Client: Which surface does my nanobody cover on its target, a RusA family crossover junction endodeoxyribonuclease from Nocardiaceae?

Target: MTRSGTTYTLDIPHERPPMTANDQRRATWPQVRVAKSRTASDVAWMARQAKLQPIPGPVRVTVTWWAPNARRRDPDCLGPWCKAALDALVSCGVLVDDSSRFVLSVTQEIRLDRENPRITITLEPEEGDHA

Starting nanobody: QVQLQESGGGLVQAGGSLRLSCAASEHTSSEPISGWFRQAPGKEREFVAAIRVDDGGTYYADSVKGRFTISRDNAKRTQYLQMSSLKPEDTAVYYCAALKLDTYGGIRRYSFYWGQGTQVTVSS

A model of the two together, with the target as the first chain:
Amino acid sequence: MTRSGTTYTLDIPHERPPMTANDQRRATWPQVRVAKSRTASDVAWMARQAKLQPIPGPVRVTVTWWAPNARRRDPDCLGPWCKAALDALVSCGVLVDDSSRFVLSVTQEIRLDRENPRITITLEPEEGDHA
Amino acid sequence: QVQLQESGGGLVQAGGSLRLSCAASEHTSSEPISGWFRQAPGKEREFVAAIRVDDGGTYYADSVKGRFTISRDNAKRTQYLQMSSLKPEDTAVYYCAALKLDTYGGIRRYSFYWGQGTQVTVSS
């Protein structure tokens, strides 16, 4: 786990998302459920492994896929992954809920890391009474 | 209430081996991931190993890769940590842990459960 001021970063050991947006369009409902469950449980486990504490206020979320190669990919291919990850963070108590009151934005990025491919979640809490 | 019970800890010489076991004491319904953490005196509890129930996928801390192997007997709802090539730095209380998906009135939540811990001491 990496901390920088109020920013929290969670590393998920997914070299690739279990299911991209394109995969989901072609999948059966059981396949979608399995992929969602894998993302959700891994995120919940990694949050506890990293001792990530509950964040009481709103956050800005960045999900970065550090891809293993430079293959061209749509920036929104992470949609199913992001949905499952946010649901898991709510379910394990890190986020209050995933409504627009508590998740102000979700930015999806794809970058390259041939040596350590993974998906990271960065949570940037918004300062309270300044809104 | 789910309780996790560890066994298999003890004293061993450096280079030796131990196998830890962890079983749910009753009524375990769903554990998508389970594993081990450890805490040495004066240090924070740290991750050791985990195993996913559905496909047997495993994760290891860098400090134990190649020396420790986690496995699970799903029929017995028991997980095992085989520790080999033990070093004095592996001395710690080892805690079994499990992630469960629970439902309260239709609301699904991930809950994290801990065992009481078992002491592993590796003498030089």

Consultant: Mostly a helical face running from R38 through W45 to Q49, flanked by P13, K51, S91 and C92. Numbering is sequential along each chain, not by an antibody scheme. Every structure here, and every rise or fall in binding, is a computed prediction that no measurement has confirmed.

Client: The first trial swaps nanobody residues P32->G, S34->Y and Y59->T. P32 rests on target S41, S34 grazes W45, and Y59 lies against P13 and M46 while hydrogen bonding to D42. What happens?

Consultant: Predicted affinity decreases sharply, and the binder sits differently. G32 and Y34 make no lasting contact, and T59 only brushes target Q49. Threonine probably cannot match tyrosine's reach, though any of the swaps could be responsible.

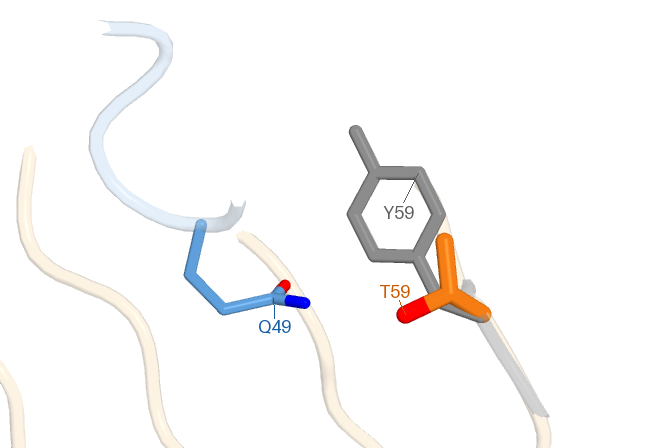
Y59->T with target Q49; in close-ups the old side chain is gray, the new one orange and target residues blue. The close-ups each come from a single predicted structure, whose polar contacts are dashed; the text follows the consensus of the predictions, so the two can differ.

Client: What about R52->P, D55->E and Y110->F? Binder R52 lies along target R38 and pairs with D42, while D55 pairs with R38. Y110 nestles among A40, S41, A44, S91 and C92, bonding backbone to backbone with S91.

Consultant: Predicted binding is essentially unchanged, so the start remains the best design so far. The pose differs, however. P52 skims target Q49, E55 has no steady partner, and F110 meets Y8, L10, A50 and L52, with backbone bonds to T9 and D11. The new contacts may offset the lost ones, so this says little about phenylalanine at the original site.

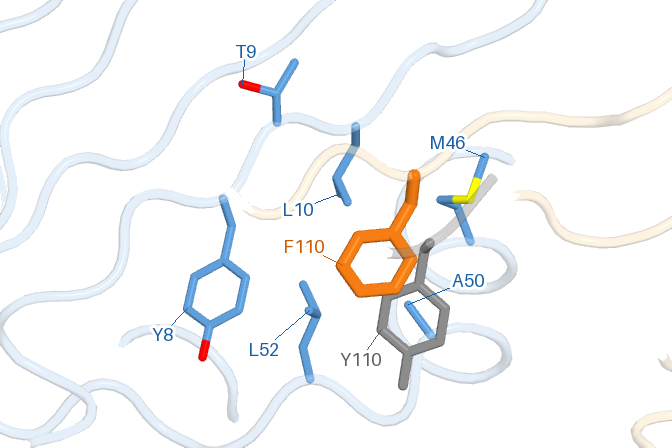
Y110->F with target Y8, T9, L10, M46, A50 and L52.

Client: And S30->I, R108->E and S111->N? Of these, only R108 reaches the target, lightly, at S91.

Consultant: Predicted affinity increases, and this becomes the best design so far. E108 still just brushes S91, while I30 and N111 stay clear, so contacts do not explain the gain.

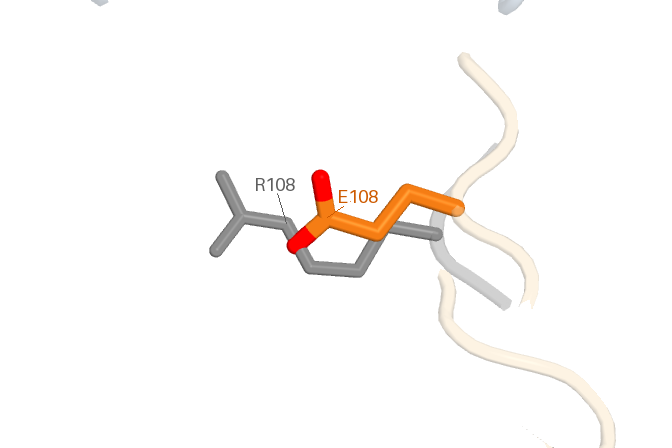
R108->E, with no target residue near enough to draw.

Client: On that design, what does A98->P do? This CDR3 alanine grazes target W45.

Consultant: It is expected to hurt badly, and no reliable pose emerges. Proline removes a backbone hydrogen bond donor and may distort the base of CDR3.

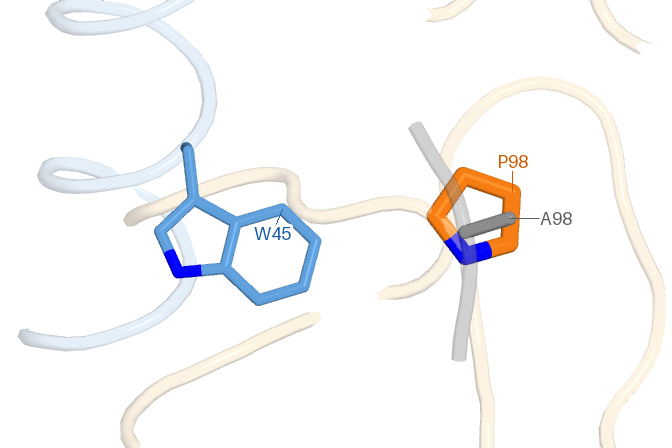
A98->P with target W45.

Client: Next are E31->L, G57->I and T103->I, one in each CDR, none in steady contact with the target.

Consultant: Predicted binding is improved, and all are carried forward. The new side chains also stay off the target, but binder E108 gains a backbone hydrogen bond to target S91. The loops may settle differently, though no individual swap can be credited.

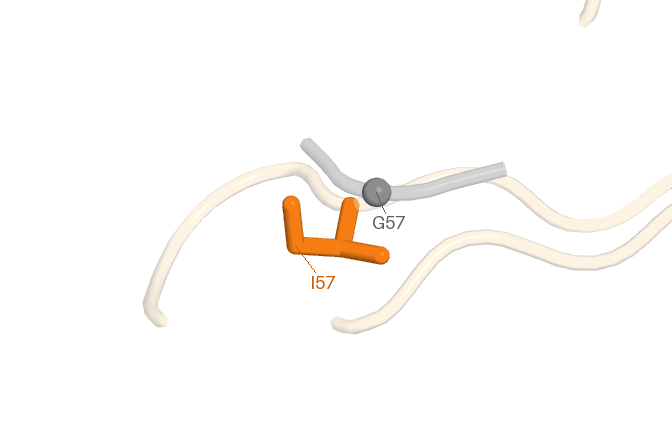
G57->I, with no target residue close enough to show.

Client: How about D55->E, A97->G and Y110->L? D55 leans on and pairs with target R38, A97 skims W45, and Y110 occupies its niche by S91.

Consultant: Predicted affinity decreases greatly. E55 keeps the salt bridge and G97 still skims W45, but L110 retains only A40 and A44. Binder R52 gains a hydrogen bond to S41 and W114 meets R48, while I33 leaves S41. Leucine probably fills the niche less well than an aromatic ring, although it is not tested alone.

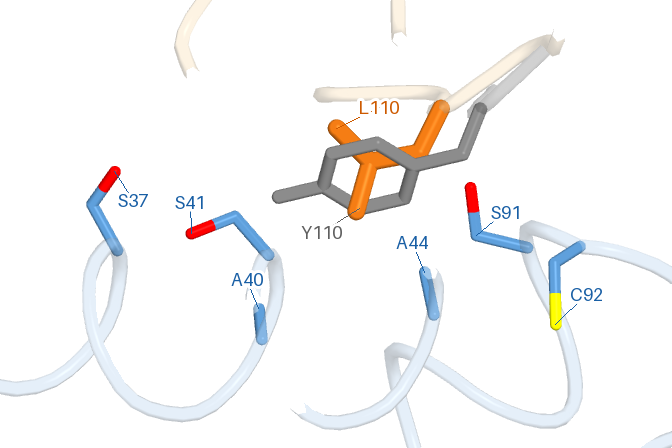
Y110->L with target S37, A40, S41, A44, S91 and C92.

Client: Consider Y59->W, E108->G and F112->R. Y59 contacts target P13, M46 and D42, E108 bonds to S91, and F112 lies against W45 and R48.

Consultant: Predicted binding is strongly reduced, with no dependable pose. Tryptophan lacks the hydroxyl that could bond to D42, glycine may loosen CDR3, and arginine would bring positive charge beside target R48. Any of these might contribute.

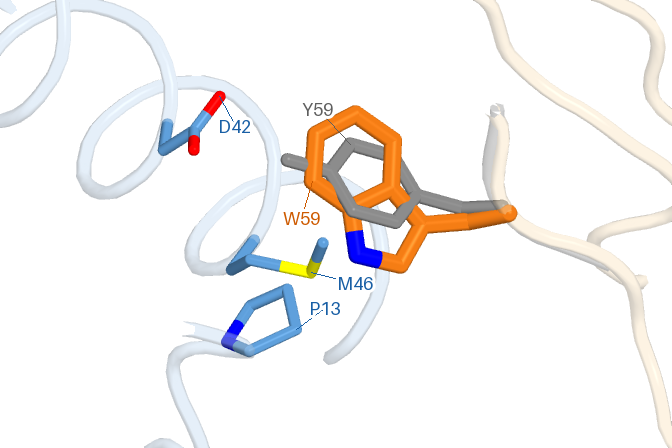
Y59->W with target P13, D42 and M46.

Client: What of P32->S alone, where the CDR1 proline rests on target S41?

Consultant: That is expected to help, and it joins the best design so far. S32 has only slight contact with S41, so the benefit may come from a backbone freed of proline's constraint. Glycine here was part of an unfavorable trial, but other swaps accompanied it.

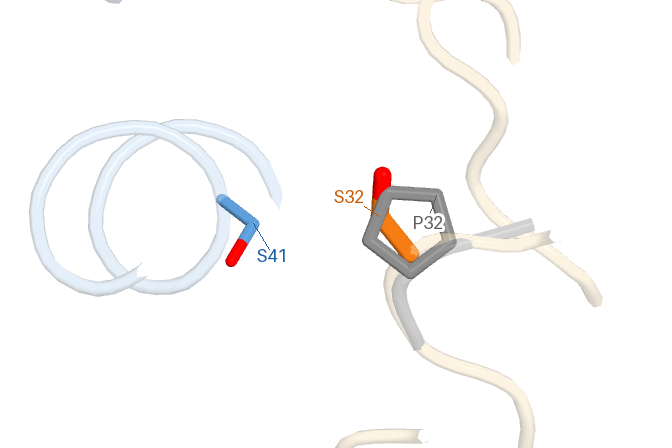
P32->S with target S41.

Client: Then I33->Y, S34->E and G35->I? Binder I33 sits against target S41 and W45, and the other two graze W45.

Consultant: Predicted affinity decreases steeply, and the complex cannot be placed with confidence. Every swap adds bulk near W45, so crowding is plausible.

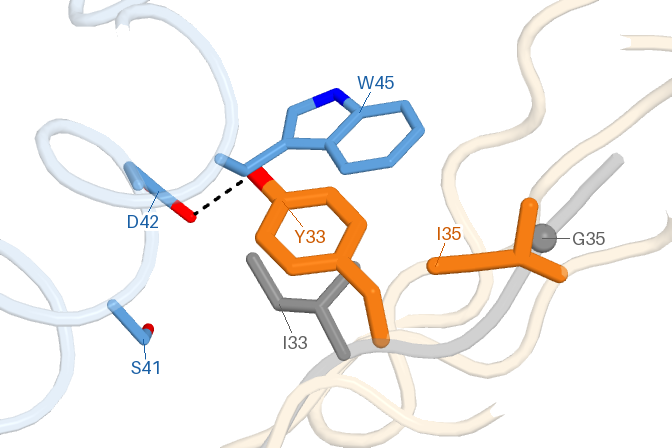
I33->Y and G35->I with target S41, D42 and W45.

Client: What follows from R52->E, D54->S and R109->F? R52 pairs with target D42 beside R38, D54 lies against and pairs with R38, and R109 brushes S91.

Consultant: Predicted binding is much reduced, leaving no trustworthy pose. E52 would face D42 with the same charge, and S54 cannot form a salt bridge. Charge matching probably matters in this pose, though the swaps are not separated.

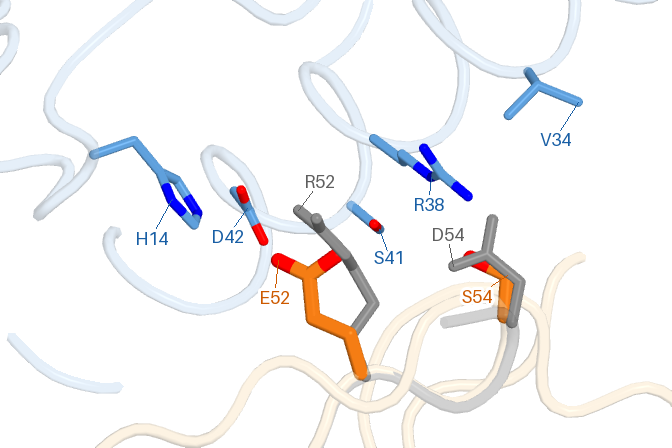
R52->E and D54->S with target H14, V34, R38, S41 and D42.

Client: And G35->W by itself? The glycine lightly touches target W45.

Consultant: It is expected to hurt severely, and the pose becomes uncertain. The binder likely needs empty space here to receive W45, which would also fit the trial containing isoleucine at this position.

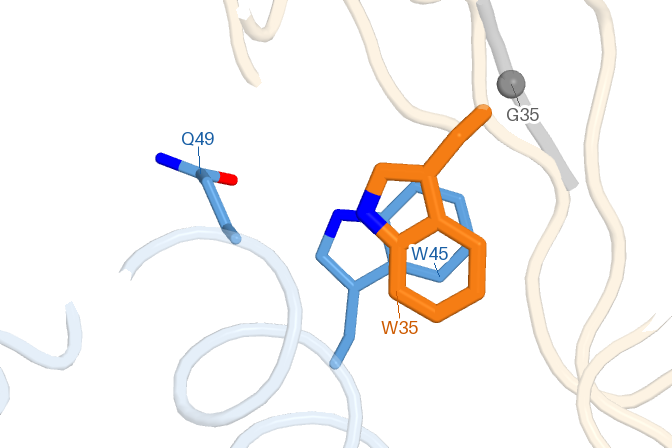
G35->W with target W45 and Q49.

Client: Take R52->N, R109->K and Y110->G. R52 pairs with target D42, R109 skims S91, and Y110 spans A40 to C92 in its niche.

Consultant: Predicted affinity decreases by a wide margin, without a credible pose. Lysine keeps the charge, so the lost salt bridge and the missing ring are likelier causes.

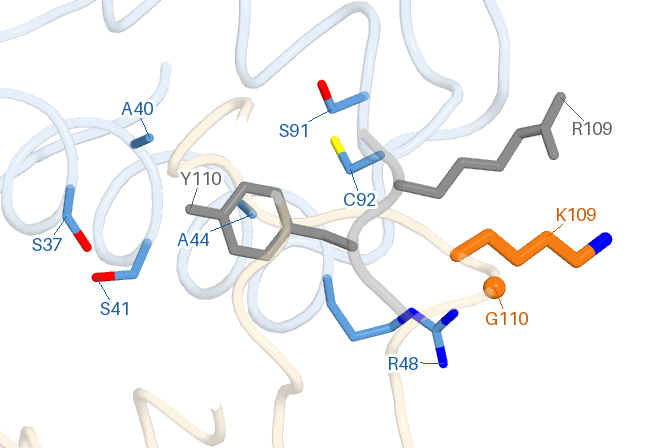
Y110->G and R109->K with target S37, A40, S41, A44, R48, S91 and C92.

Client: How do D54->M, A98->L and R109->N fare? D54 pairs with target R38, A98 grazes W45, and R109 grazes S91.

Consultant: Predicted binding is heavily reduced, and no pose is convincing. Methionine offers R38 no opposite charge, and leucine may, like proline, fit poorly where alanine sits beside W45.

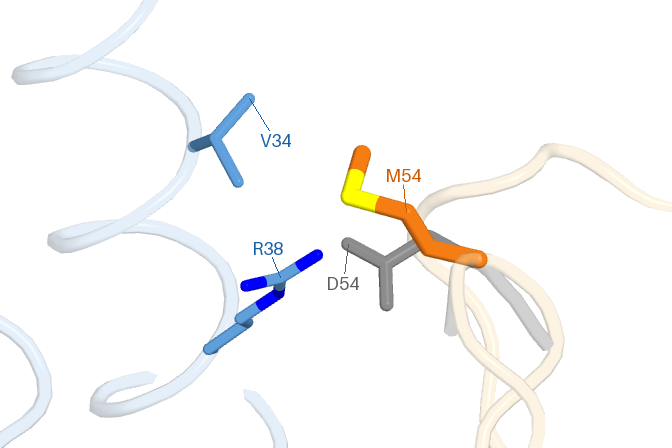
D54->M with target V34 and R38.

Client: What about A50->Y, A97->Q and L99->I? Binder A50 rests on target W45, A97 brushes it, and L99 lies across S41, A44 and W45.

Consultant: Predicted affinity decreases markedly, and the pose shifts. Y50 meets S41, D42 and W45 and hydrogen bonds to D42, Q97 presses on W45, and I99 keeps only W45. Binder S34, F37 and G105 gain contacts with W45, R48 and S37 respectively. But I33 loses S41 and W45, and Y59 loses a hydrogen bond to H14. The added bulk seems to buy new contacts by displacing established ones.

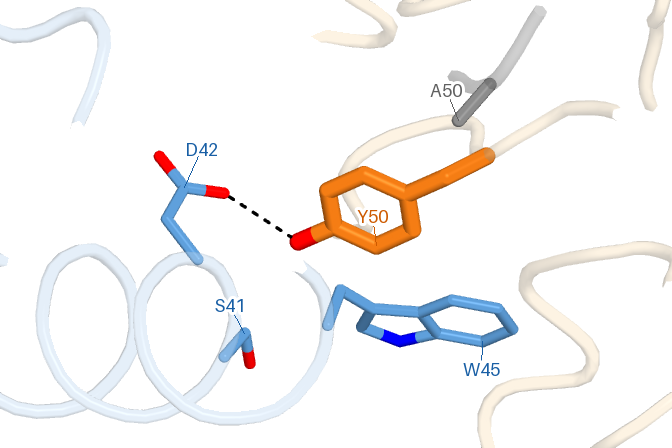
A50->Y with target S41, D42 and W45.

Client: And R52->K, R109->Y and Y110->E? R52 pairs with target D42, R109 just reaches S91, and Y110 fills the niche beside it.

Consultant: Together they are expected to hurt greatly, and no firm pose results. Lysine preserves the charge, but glutamate would put an acid into a largely nonpolar niche, making it a plausible culprit.

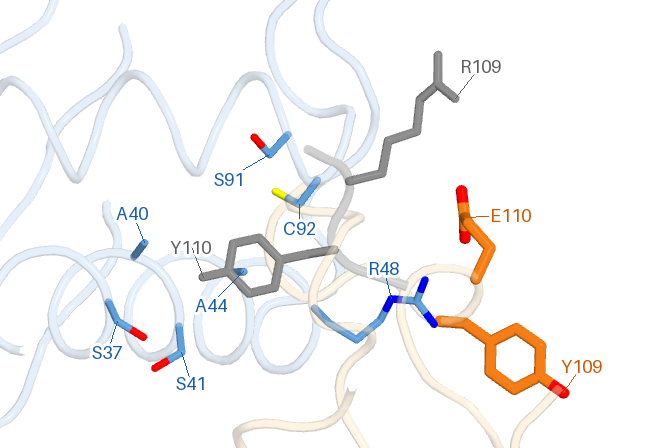
Y110->E and R109->Y with target S37, A40, S41, A44, R48, S91 and C92.

Client: Which design is best overall?

Consultant: The one carrying S30->I, E31->L, P32->S, G57->I, T103->I, R108->E and S111->N. Its predicted binding is greatly improved over the start, and its modelled interface is confident.

Final nanobody: QVQLQESGGGLVQAGGSLRLSCAASEHTSILSISGWFRQAPGKEREFVAAIRVDDGITYYADSVKGRFTISRDNAKRTQYLQMSSLKPEDTAVYYCAALKLDIYGGIERYNFYWGQGTQVTVSS

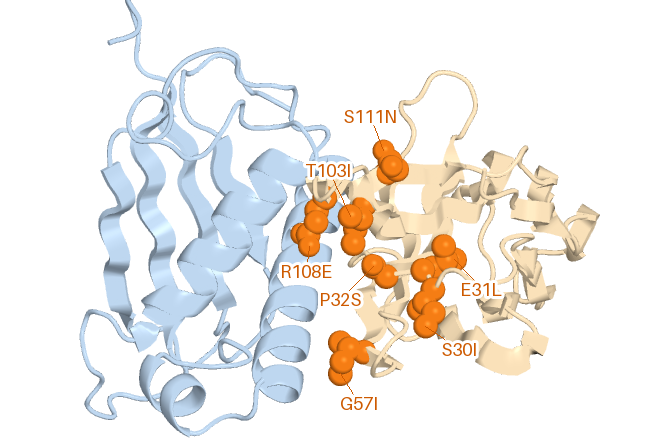
The whole final complex, with the target pale blue, the binder pale orange and side chains that differ from the start as orange spheres.

Client: So what does this target want from a binder?

Consultant: The predictions favor surrounding target W45 with hydrophobic side chains at binder I33, F37, F47, L99 and F112, while keeping G35, A50, A97 and A98 small. In this pose they favor acidic D54 and D55 facing target R38, basic R52 facing D42, and acidic E44 facing K51. Binder Y59 supplies a ring for P13 and M46 plus hydrogen bonds to H14 and D42, and Y110 supplies a ring for the niche by A44 and S91.

The predicted gains come from loop positions at or beyond the edge of the interface, including serine in place of P32. The predictions argue against bulk beside W45 and proline at binder position 98. Less certainly, since those swaps come in groups, they disfavor removing the CDR2 charges or the rings at 59, 110 and 112.